The target is a response regulator receiver domain-containing protein from Neisseriales.

Target sequence: MSKQVLIVDDSRVSRMLARAYLEESRPDWQFFEASCGEDAIALVQKEAIELVTLDVNMPGMSGLAAGEQILRLRPKAQVVVLSANVQSSVRQRAESLGMQFLQKPITESTIARLLELVEGT

Starting minibinder sequence: SDEEEEDEEGGLTPEERRRRRREKLEEIERALAVAERFYIRAVRNGASREEIIKILRFYIDALIEFAAA

Modelled complex:
């Protein structure tokens, strides 16, 4: 079924890659983009966002802080954080806050893993 | 000398800055490869002019990021 998806990353290339792979796999999904946590939160207040992908390292508000606030606003939303950081503490922190975690780089296999997480198989 | 003050990018060490730049360049290379693959597939499948233009804009955007990196 179609989903409303928000892609949050300060890197335009990262958003381009994630969107391109997701559109290829789920052409009927709707995509929104934000370049910072503050803009992501504003979008979640306006749109019925069901899935959020969040880069952990962003200027200003971190992806973990943004994700936590998004879940307060949309408890039924799924939040998946993406991090190039290999430290297990980042994964453990994300999961303790109710988010799922995937490691960068953004590749075809990363997006396949994302789809498995959010579609339940 | 490598002992320079913490740089303006929020106190990243020189090693961290080099790693972030390398990671960004690798990501751009992946985007260029994705654009190439999408273009070849689109041509093979007889995609519309609009779809081809969209793929080319994606490719150009990746090149702009490369030039800025």
């Amino acid at each position: 079924m179609s989903k409303q998806v928000l892609i949050v990353d300060d890197s335009r290339v990262s958003r381009m890659l994630a969107r391109a792979y997701l559109e290829e796999s789920r052409p009927d999904w709707q995509f929104f983009e934000a370049s910072c946590g503050e803009d992501a939160i504003a979008l979640v207040q306006k749109e019925a966002i069901e899935l959020v992908t969040l880069d952990v390292n962003m200027p200003g508000m971190s992806g973990l802080a943004a994700g936590e606030q998004i879940l307060r606003l949309r408890p039924k939303a799924q939040v998946v954080v993406l991090s190039a950081n290999v430290q297990s503490s980042v994964r453990q922190r994300a999961e303790s806050l109710g988010m799922q975690f995937l490691q960068k780089p953004i590749t075809e296999s990363t997006i396949a893993r994302l789809l498995e997480l959010v579609e339940g198989t | 000398s490598d002992e320079e003050e913490e740089d303006e990018e929020g106190g990243l060490t020189p090693e961290e800055r080099r790693r972030r730049r390398r990671e960004k360049l690798e990501e751009i290379e992946r985007a260029l490869a994705v654009a190439e693959r999408f273009y070849i597939r689109a041509v093979r499948n007889g995609a519309s002019r609009e779809e081809i233009i969209k793929i080319l804009r994606f490719y150009i955007d990746a090149l702009i990021e490369f030039a800025a990196a």

Every structure and effect described here comes from computational prediction rather than measurement.

## Candidate 1: Arg37→Asn/Phe58→Ala

Arg37, in the binder's first helix, forms salt bridges with target Glu24 and Glu108. Phe58, in its second helix, rests on target Met16 and Ala20. The variant is predicted to bind far worse, and it has no reliable pose. Losing charge pairing and a hydrophobic contact together may be responsible. Only improvements are carried forward, so the starting design remains the parent sequence.

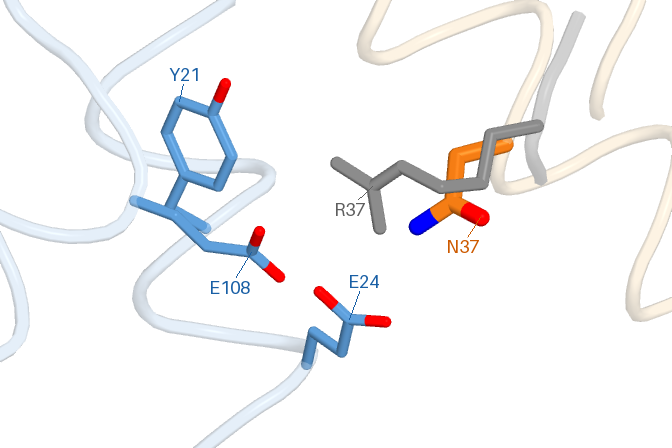
Arg37→Asn, overlaid on the parent's pose near target Tyr21, Glu24 and Glu108, with the old side chain gray, the new one orange and target residues blue. Only one of the repeated predictions is pictured each time, with dashes for its possible hydrogen bonds; the text counts only contacts that most of the models share.

## Candidate 2: Phe38→Tyr/Asp61→His

Binder Phe38, in the first helix, lies against target Ala20 and Glu24. Asp61, in the second, touches target Met16 and forms a salt bridge with Arg12. The predicted binding outlook is negative. The placement is uncertain, but histidine is a poor replacement for an acid beside arginine, and tyrosine's hydroxyl may be hard to accommodate.

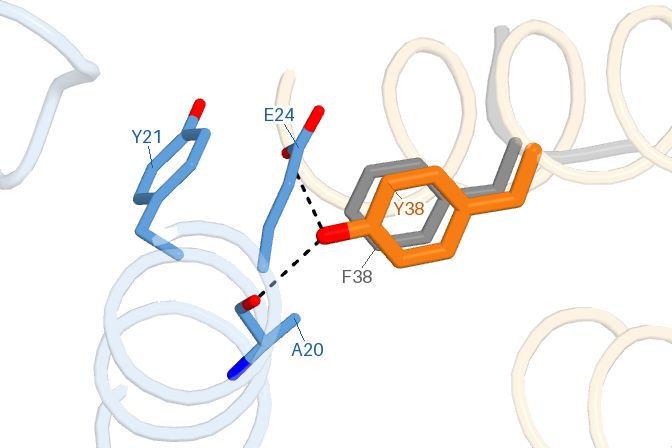
Phe38→Tyr beside target Ala20, Tyr21 and Glu24.

## Candidate 3: Arg37→Glu/Phe38→Glu

Both original binder residues contact target Glu24, and Arg37 also pairs with target Glu108. With these substitutions, the binder ends up binding far worse in the prediction. No dependable pose emerges, plausibly because the new glutamates repel the target's own.

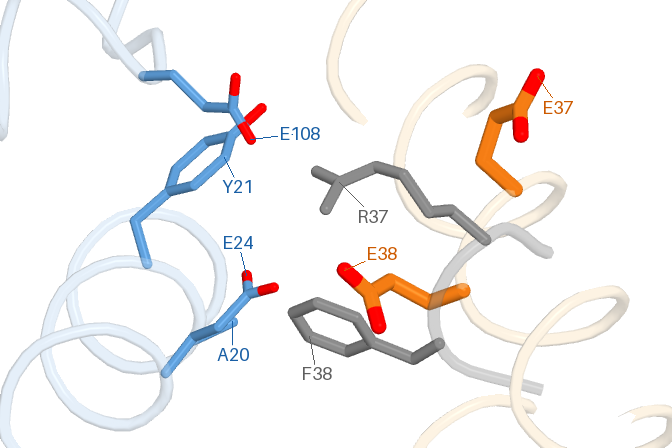
Arg37→Glu/Phe38→Glu with target Ala20, Tyr21, Glu24 and Glu108.

## Candidate 4: Glu27→Leu/Asp61→Tyr

Glu27, in the binder's first helix, hydrogen-bonds to target Ser14 and touches Val13 and Leu17, while binder Asp61 pairs with target Arg12. The change is expected to leave the binder holding less tightly. Its contacts cannot be assigned, but leucine's side chain cannot hydrogen-bond and tyrosine lacks the negative charge, so either loss could matter.

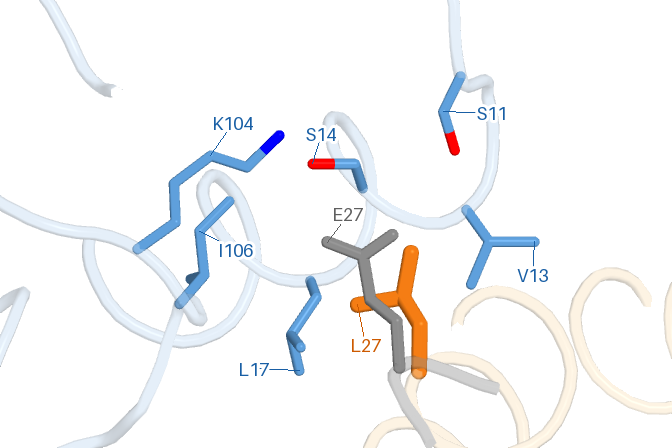
Glu27→Leu near target Val13, Ser14 and Leu17.

## Candidate 5: Arg30→Tyr/Phe38→Lys

Arg30, in the binder's first helix, leans on target Leu17 and hydrogen-bonds to the backbone of Ile106. Binder Phe38 covers target Ala20 and Glu24. Predicted binding goes down, and the pose is unresolved. Although lysine could complement target Glu24, it may not make up for the ring's nonpolar surface.

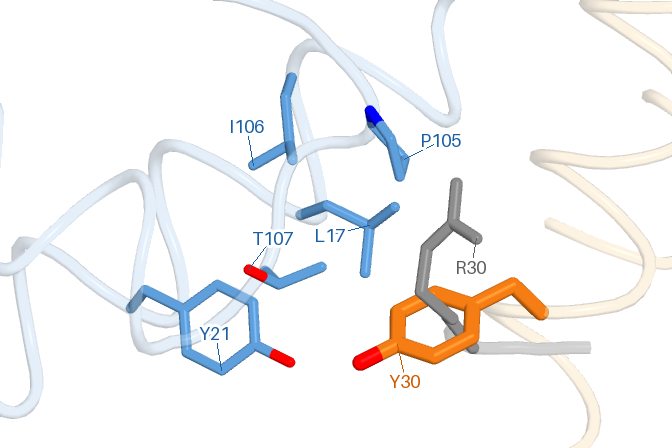
Arg30→Tyr among target Leu17, Tyr21 and Ile106.

## Candidate 6: Arg30→Met/Ala62→Ile

Binder Arg30 links target Leu17 and Ile106, while Ala62, in the binder's second helix, only grazes target Met16. The model reports essentially unaltered binding, so neither substitution is kept.

Met30 meets target Pro105, and Ile62 settles on target Met16. Binder Glu27 gains a salt bridge to target Lys104, while binder Arg37 loses its bridge to target Glu24. Gains and losses may cancel.

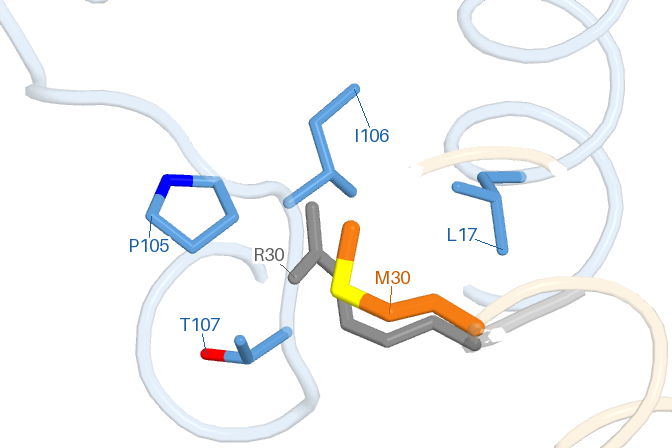
Arg30→Met beside target Leu17, Pro105 and Ile106.

## Candidate 7: Glu27→Leu/Arg41→Gly

In the binder's first helix, Glu27 hydrogen-bonds to target Ser14 and Arg41 pairs with target Glu24. This variant is computed to bind far worse. There is no trustworthy pose to inspect, but both polar side chains are gone, and glycine may also loosen the helix.

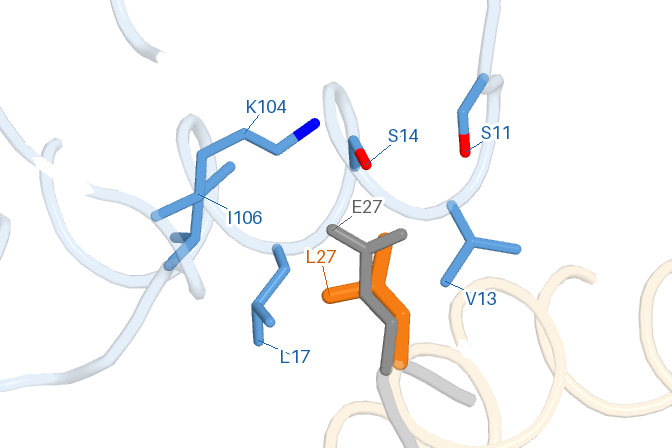
Glu27→Leu with target Ser11, Ser14 and Lys104.

## Candidate 8: Glu27→Gln/Phe58→Glu

Binder Glu27 contacts target Val13, Ser14 and Leu17, and binder Phe58 covers target Met16 and Ala20. The predicted binding outlook is roughly neutral, and the parent sequence stands.

Gln27 touches target Val13, while Glu58 hardly reaches target Arg12. The binder shifts, bringing its Arg30, Tyr59 and Ala62 against target Thr107, Met16 and Arg12, respectively. This rearrangement may offset the lost contacts, including the hydrogen bond to target Ile106.

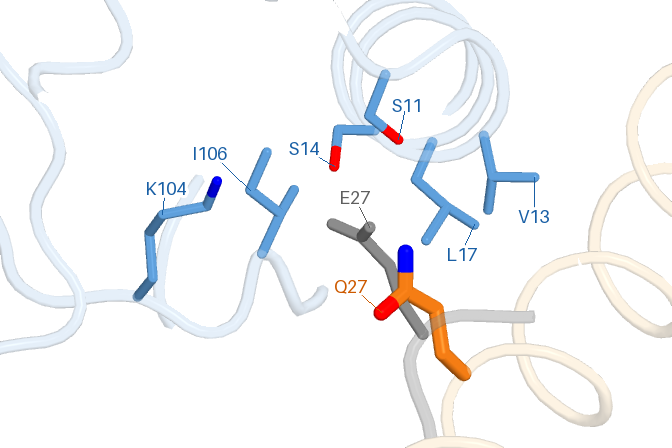
Glu27→Gln near target Val13, Ser14 and Leu17.

## Candidate 9: Arg30→Ala/Ala31→Tyr

These neighbors in the binder's first helix both touch target Leu17, and Arg30 also bonds to the backbone of target Ile106. Here the binder ends up with weaker predicted binding.

Ala30 still touches target Leu17, and Tyr31 spreads over target Met16, Leu17 and Ala20. However, the backbone bond disappears, as does the bridge from binder Arg41 to target Glu24. Those losses may outweigh the added packing, or tyrosine may be too bulky.

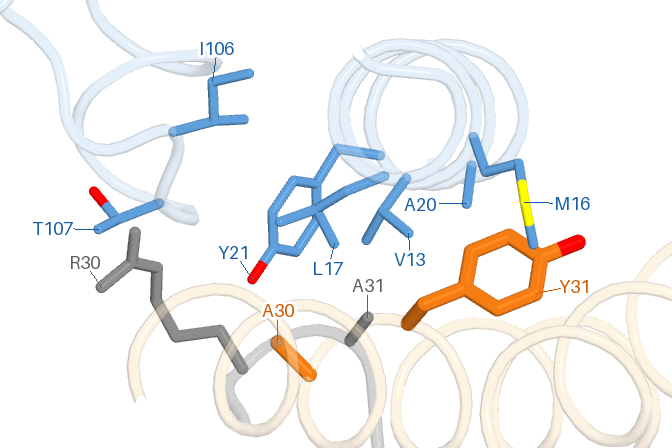
Arg30→Ala/Ala31→Tyr with target Met16, Leu17, Ala20 and Ile106.

## Candidate 10: Glu27→Gln/Phe58→Arg

Binder Glu27 bonds to target Ser14, and binder Phe58 sits on target Met16 and Ala20. The substitutions are expected to leave the binder less tightly bound.

Gln27 keeps the hydrogen bond, but Arg58 only brushes target Met16, and in the shifted pose binder Phe38 leaves target Ala20. Only position 58 differs from candidate 8, so arginine suits it less than glutamate here, perhaps because target Arg12 is nearby.

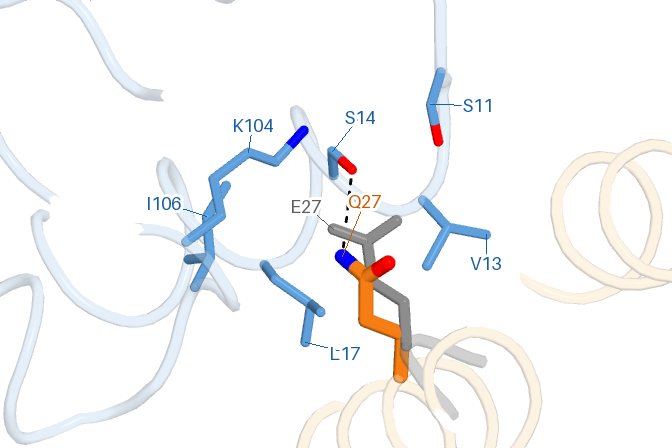
Glu27→Gln beside target Ser11, Val13 and Ser14.

## Candidate 11: Arg30→Leu/Ala62→Ile

Binder Arg30 engages target Leu17 and Ile106, while binder Ala62 scarcely reaches target Met16. Predicted binding stays about level, and the pair is not adopted.

Leu30 retains the Leu17 contact without the backbone bond, and Ile62 adds little packing. Binder Arg37 trades its salt bridges for a hydrogen bond to target Tyr21, while a new bridge from binder Arg20 to target Asp10 may compensate.

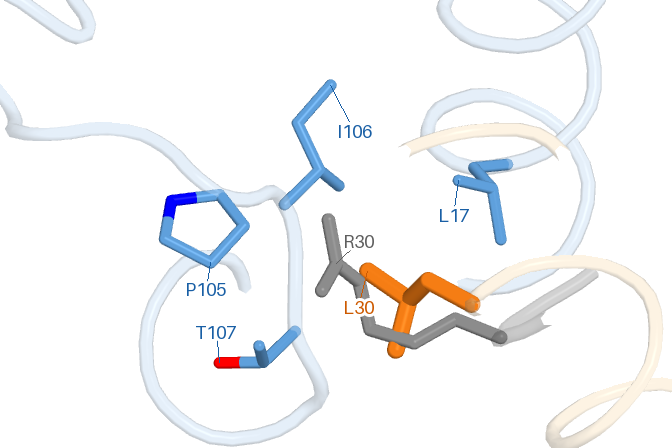
Arg30→Leu near target Leu17, Pro105 and Ile106.

## Candidate 12: Glu27→Lys/Ile28→Val

Both residues of the binder's first helix touch target Val13, and Glu27 also bonds to target Ser14. The model reports severely impaired binding, with no settled pose. Reversing a charge near target Lys104 could be unfavorable, and the shorter valine may cover Val13 less well.

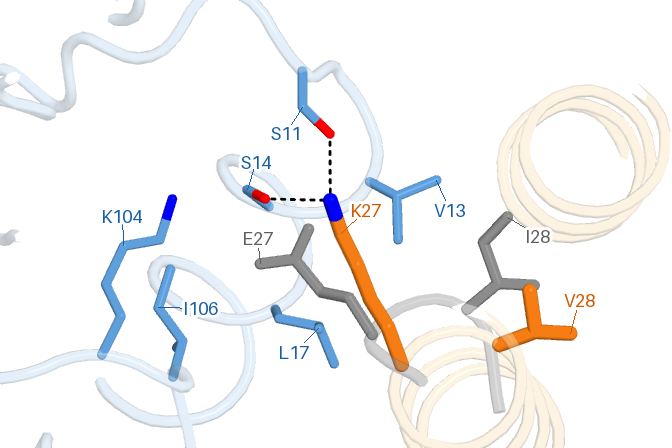
Glu27→Lys/Ile28→Val with target Val13, Ser14 and Lys104.

## Candidate 13: Gly10→Thr/Ala62→Ile

Gly10 lies in a binder loop without lasting target contact, and binder Ala62 just skims target Met16. The variant is predicted to bind better and becomes the parent sequence.

Ile62 now presses on Met16, while Thr10 also lacks a steady partner. Binder Arg30 gains contact with target Thr107, and binder Ala31 eases away from target Leu17. The larger hydrophobic side chain may help, but neither substitution is tested alone.

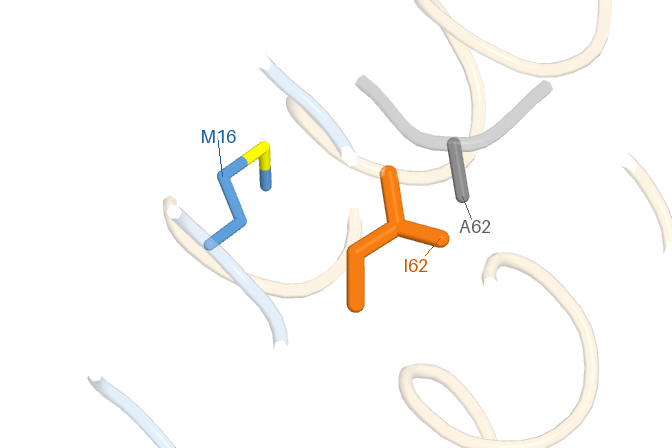
Ala62→Ile beside target Met16.

## Candidate 14: Ile28→Phe/Asp61→Gln

Binder Ile28 touches target Val13, and binder Asp61 pairs with target Arg12 alongside Met16. Against the new parent sequence, the predicted binding outlook is negative.

Both replacements keep their packing partners, but neutral Gln61 cannot form the salt bridge, a plausible cost. Binder Lys24, Arg30 and Val34 also lose some packing.

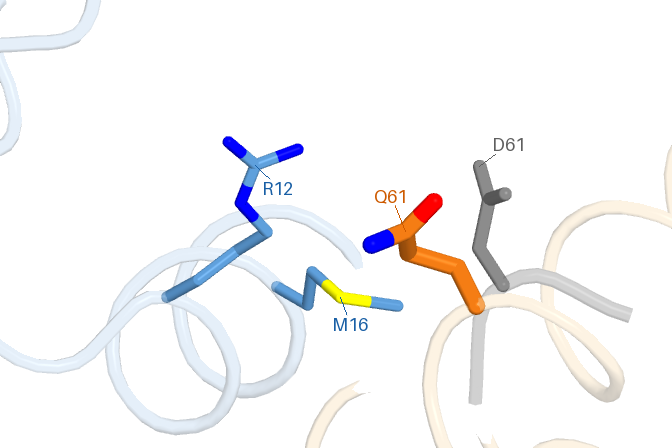
Asp61→Gln with target Arg12 and Met16.

## Candidate 15: Phe58→Asp/Ile62→Arg

Both binder residues lie against target Met16, and Phe58 also reaches target Ala20. The binder ends up with far weaker predicted binding and cannot be placed reliably. Candidate 8 tolerates an acid at position 58, so the trouble may be charging both positions beside this nonpolar patch.

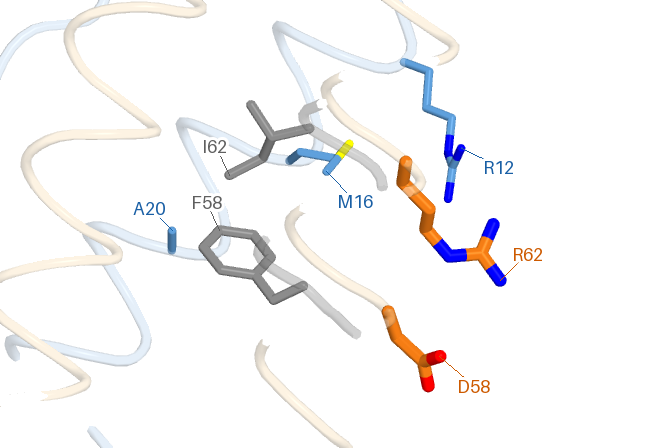
Phe58→Asp/Ile62→Arg, overlaid on the parent's pose, with target Arg12, Met16 and Ala20.

## Candidate 16: Glu27→Tyr/Arg37→Lys

Binder Glu27 contacts target Ser14 and Leu17, and binder Arg37 bridges target Glu24 and Glu108. The pair is expected to leave the binder gripping less tightly.

Lys37 preserves both bridges. Tyr27 packs broadly and hydrogen-bonds to the backbone of target Ile106 instead of Ser14, while binder Arg30 loses its own bond to Ile106 and its contact with target Thr107. Tyrosine may therefore be displacing a useful neighbor.

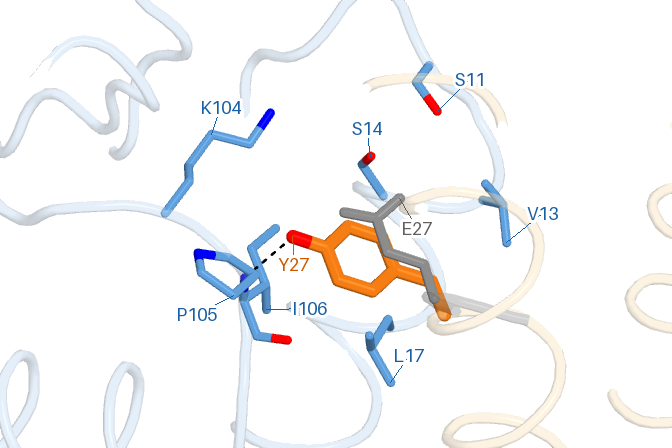
Glu27→Tyr among target Ser14, Leu17, Pro105 and Ile106.

## Candidate 17: Arg30→Trp/Asp61→Trp

Binder Arg30 contacts target Leu17, Ile106 and Thr107, and binder Asp61 pairs with target Arg12. Predicted binding drops sharply.

Trp30 keeps the bond to Ile106 but exchanges target Leu17 for Pro105. Trp61 touches target Arg12 and Met16 without a salt bridge. Binder Lys24 and Ile28 both lose target Val13, suggesting that the large rings disturb the fit.

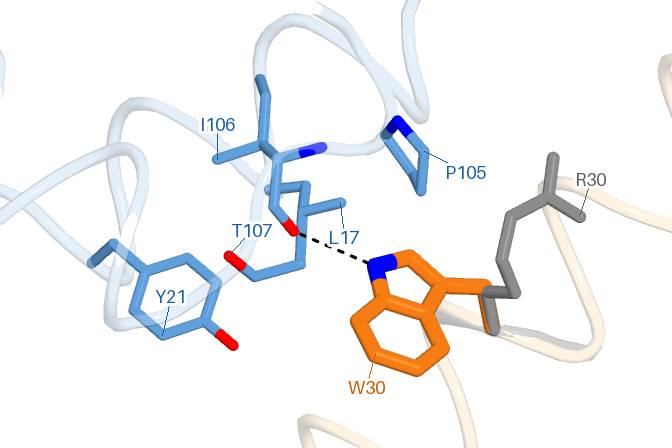
Arg30→Trp near target Leu17, Pro105, Ile106 and Thr107, with the parent binder overlaid on the new pose.

## Candidate 18: Glu27→Leu/Glu65→Ala

Binder Glu27 bonds to target Ser14. Glu65, in the binder's second helix, touches target Val13 and forms a salt bridge with Arg12. The model reports greatly impaired binding, without a dependable pose. Removing both polar interactions is a likely cause. Every candidate containing Leu27 fares worse, though always alongside another substitution.

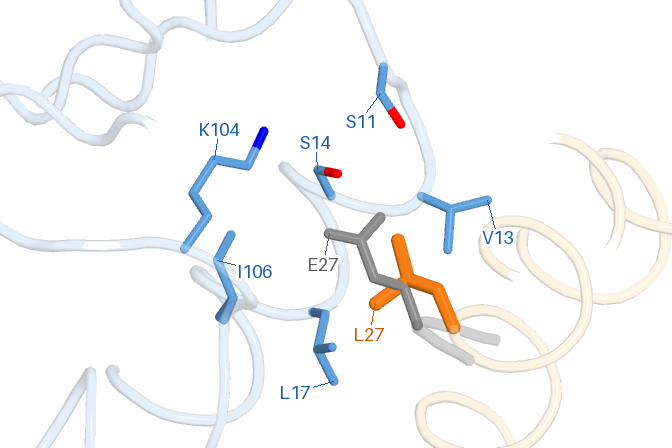
Glu27→Leu beside target Val13, Ser14 and Leu17.

## Candidate 19: Ala31→Leu/Ile40→Asp

In the binder's first helix, Ala31 makes only glancing contact with target Leu17, and Ile40 has no consistent target partner. The variant is predicted to bind far better, and both substitutions are kept.

Leu31 reaches target Met16 and Leu17, although binder Ile62 loses its Met16 contact. Asp40 makes no steady contact with the target. Leucine probably fills space over the hydrophobic patch, but a contribution from Asp40 cannot be excluded.

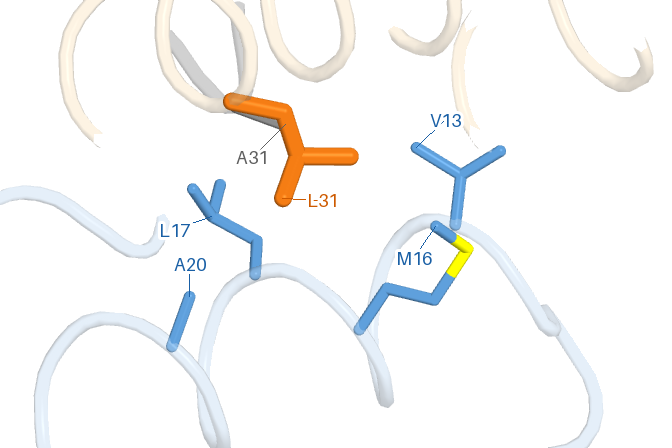
Ala31→Leu with target Val13, Met16, Leu17 and Ala20.

## What the target wants

The best design overall is candidate 19, which carries Gly10→Thr/Ala31→Leu/Ile40→Asp/Ala62→Ile and is predicted to bind far better than the starting design.

Final sequence: SDEEEEDEETGLTPEERRRRRREKLEEIERLLAVAERFYDRAVRNGASREEIIKILRFYIDILIEFAAA

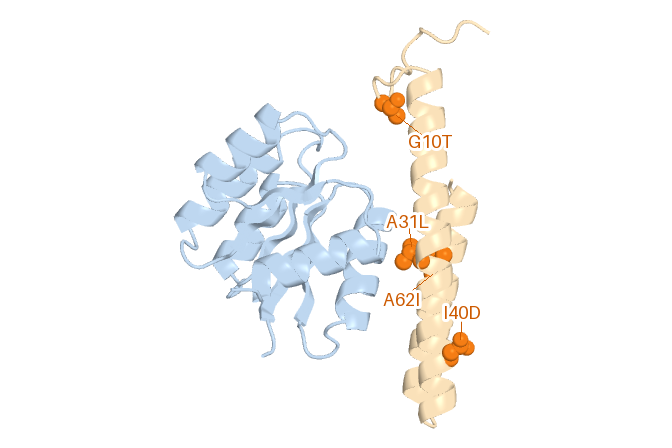
The final complex, with the target pale blue, the binder pale orange and side chains that differ from the start as orange spheres.

The predictions favor nonpolar coverage of the target helix bearing Val13, Met16, Leu17, Ala20 and Tyr21, supplied chiefly by binder Ile28, Leu31, Val34, Phe38 and Phe58. Both improvements include replacing an alanine that scarcely reaches this surface with a larger aliphatic residue, each time alongside a substitution with no steady target contact.

Around that patch, they favor matched polar groups on the binder: acidic Asp61 and Glu65 for target Arg12, basic Arg37 for target Glu24 and Glu108, Glu27 for target Ser14, and Arg30 for the backbone of target Ile106. There is some latitude, since methionine or leucine at position 30 is tolerated alongside Ile62, as is Glu58 alongside Gln27 in a shifted pose.

The predictions disfavor combinations that remove the acid at binder position 61, face the target's glutamates with more acids, or charge both positions 58 and 62. Candidates introducing aromatic rings at binder positions 27, 28, 30, 31 or 61 also fare worse, even when the ring touches more of the target.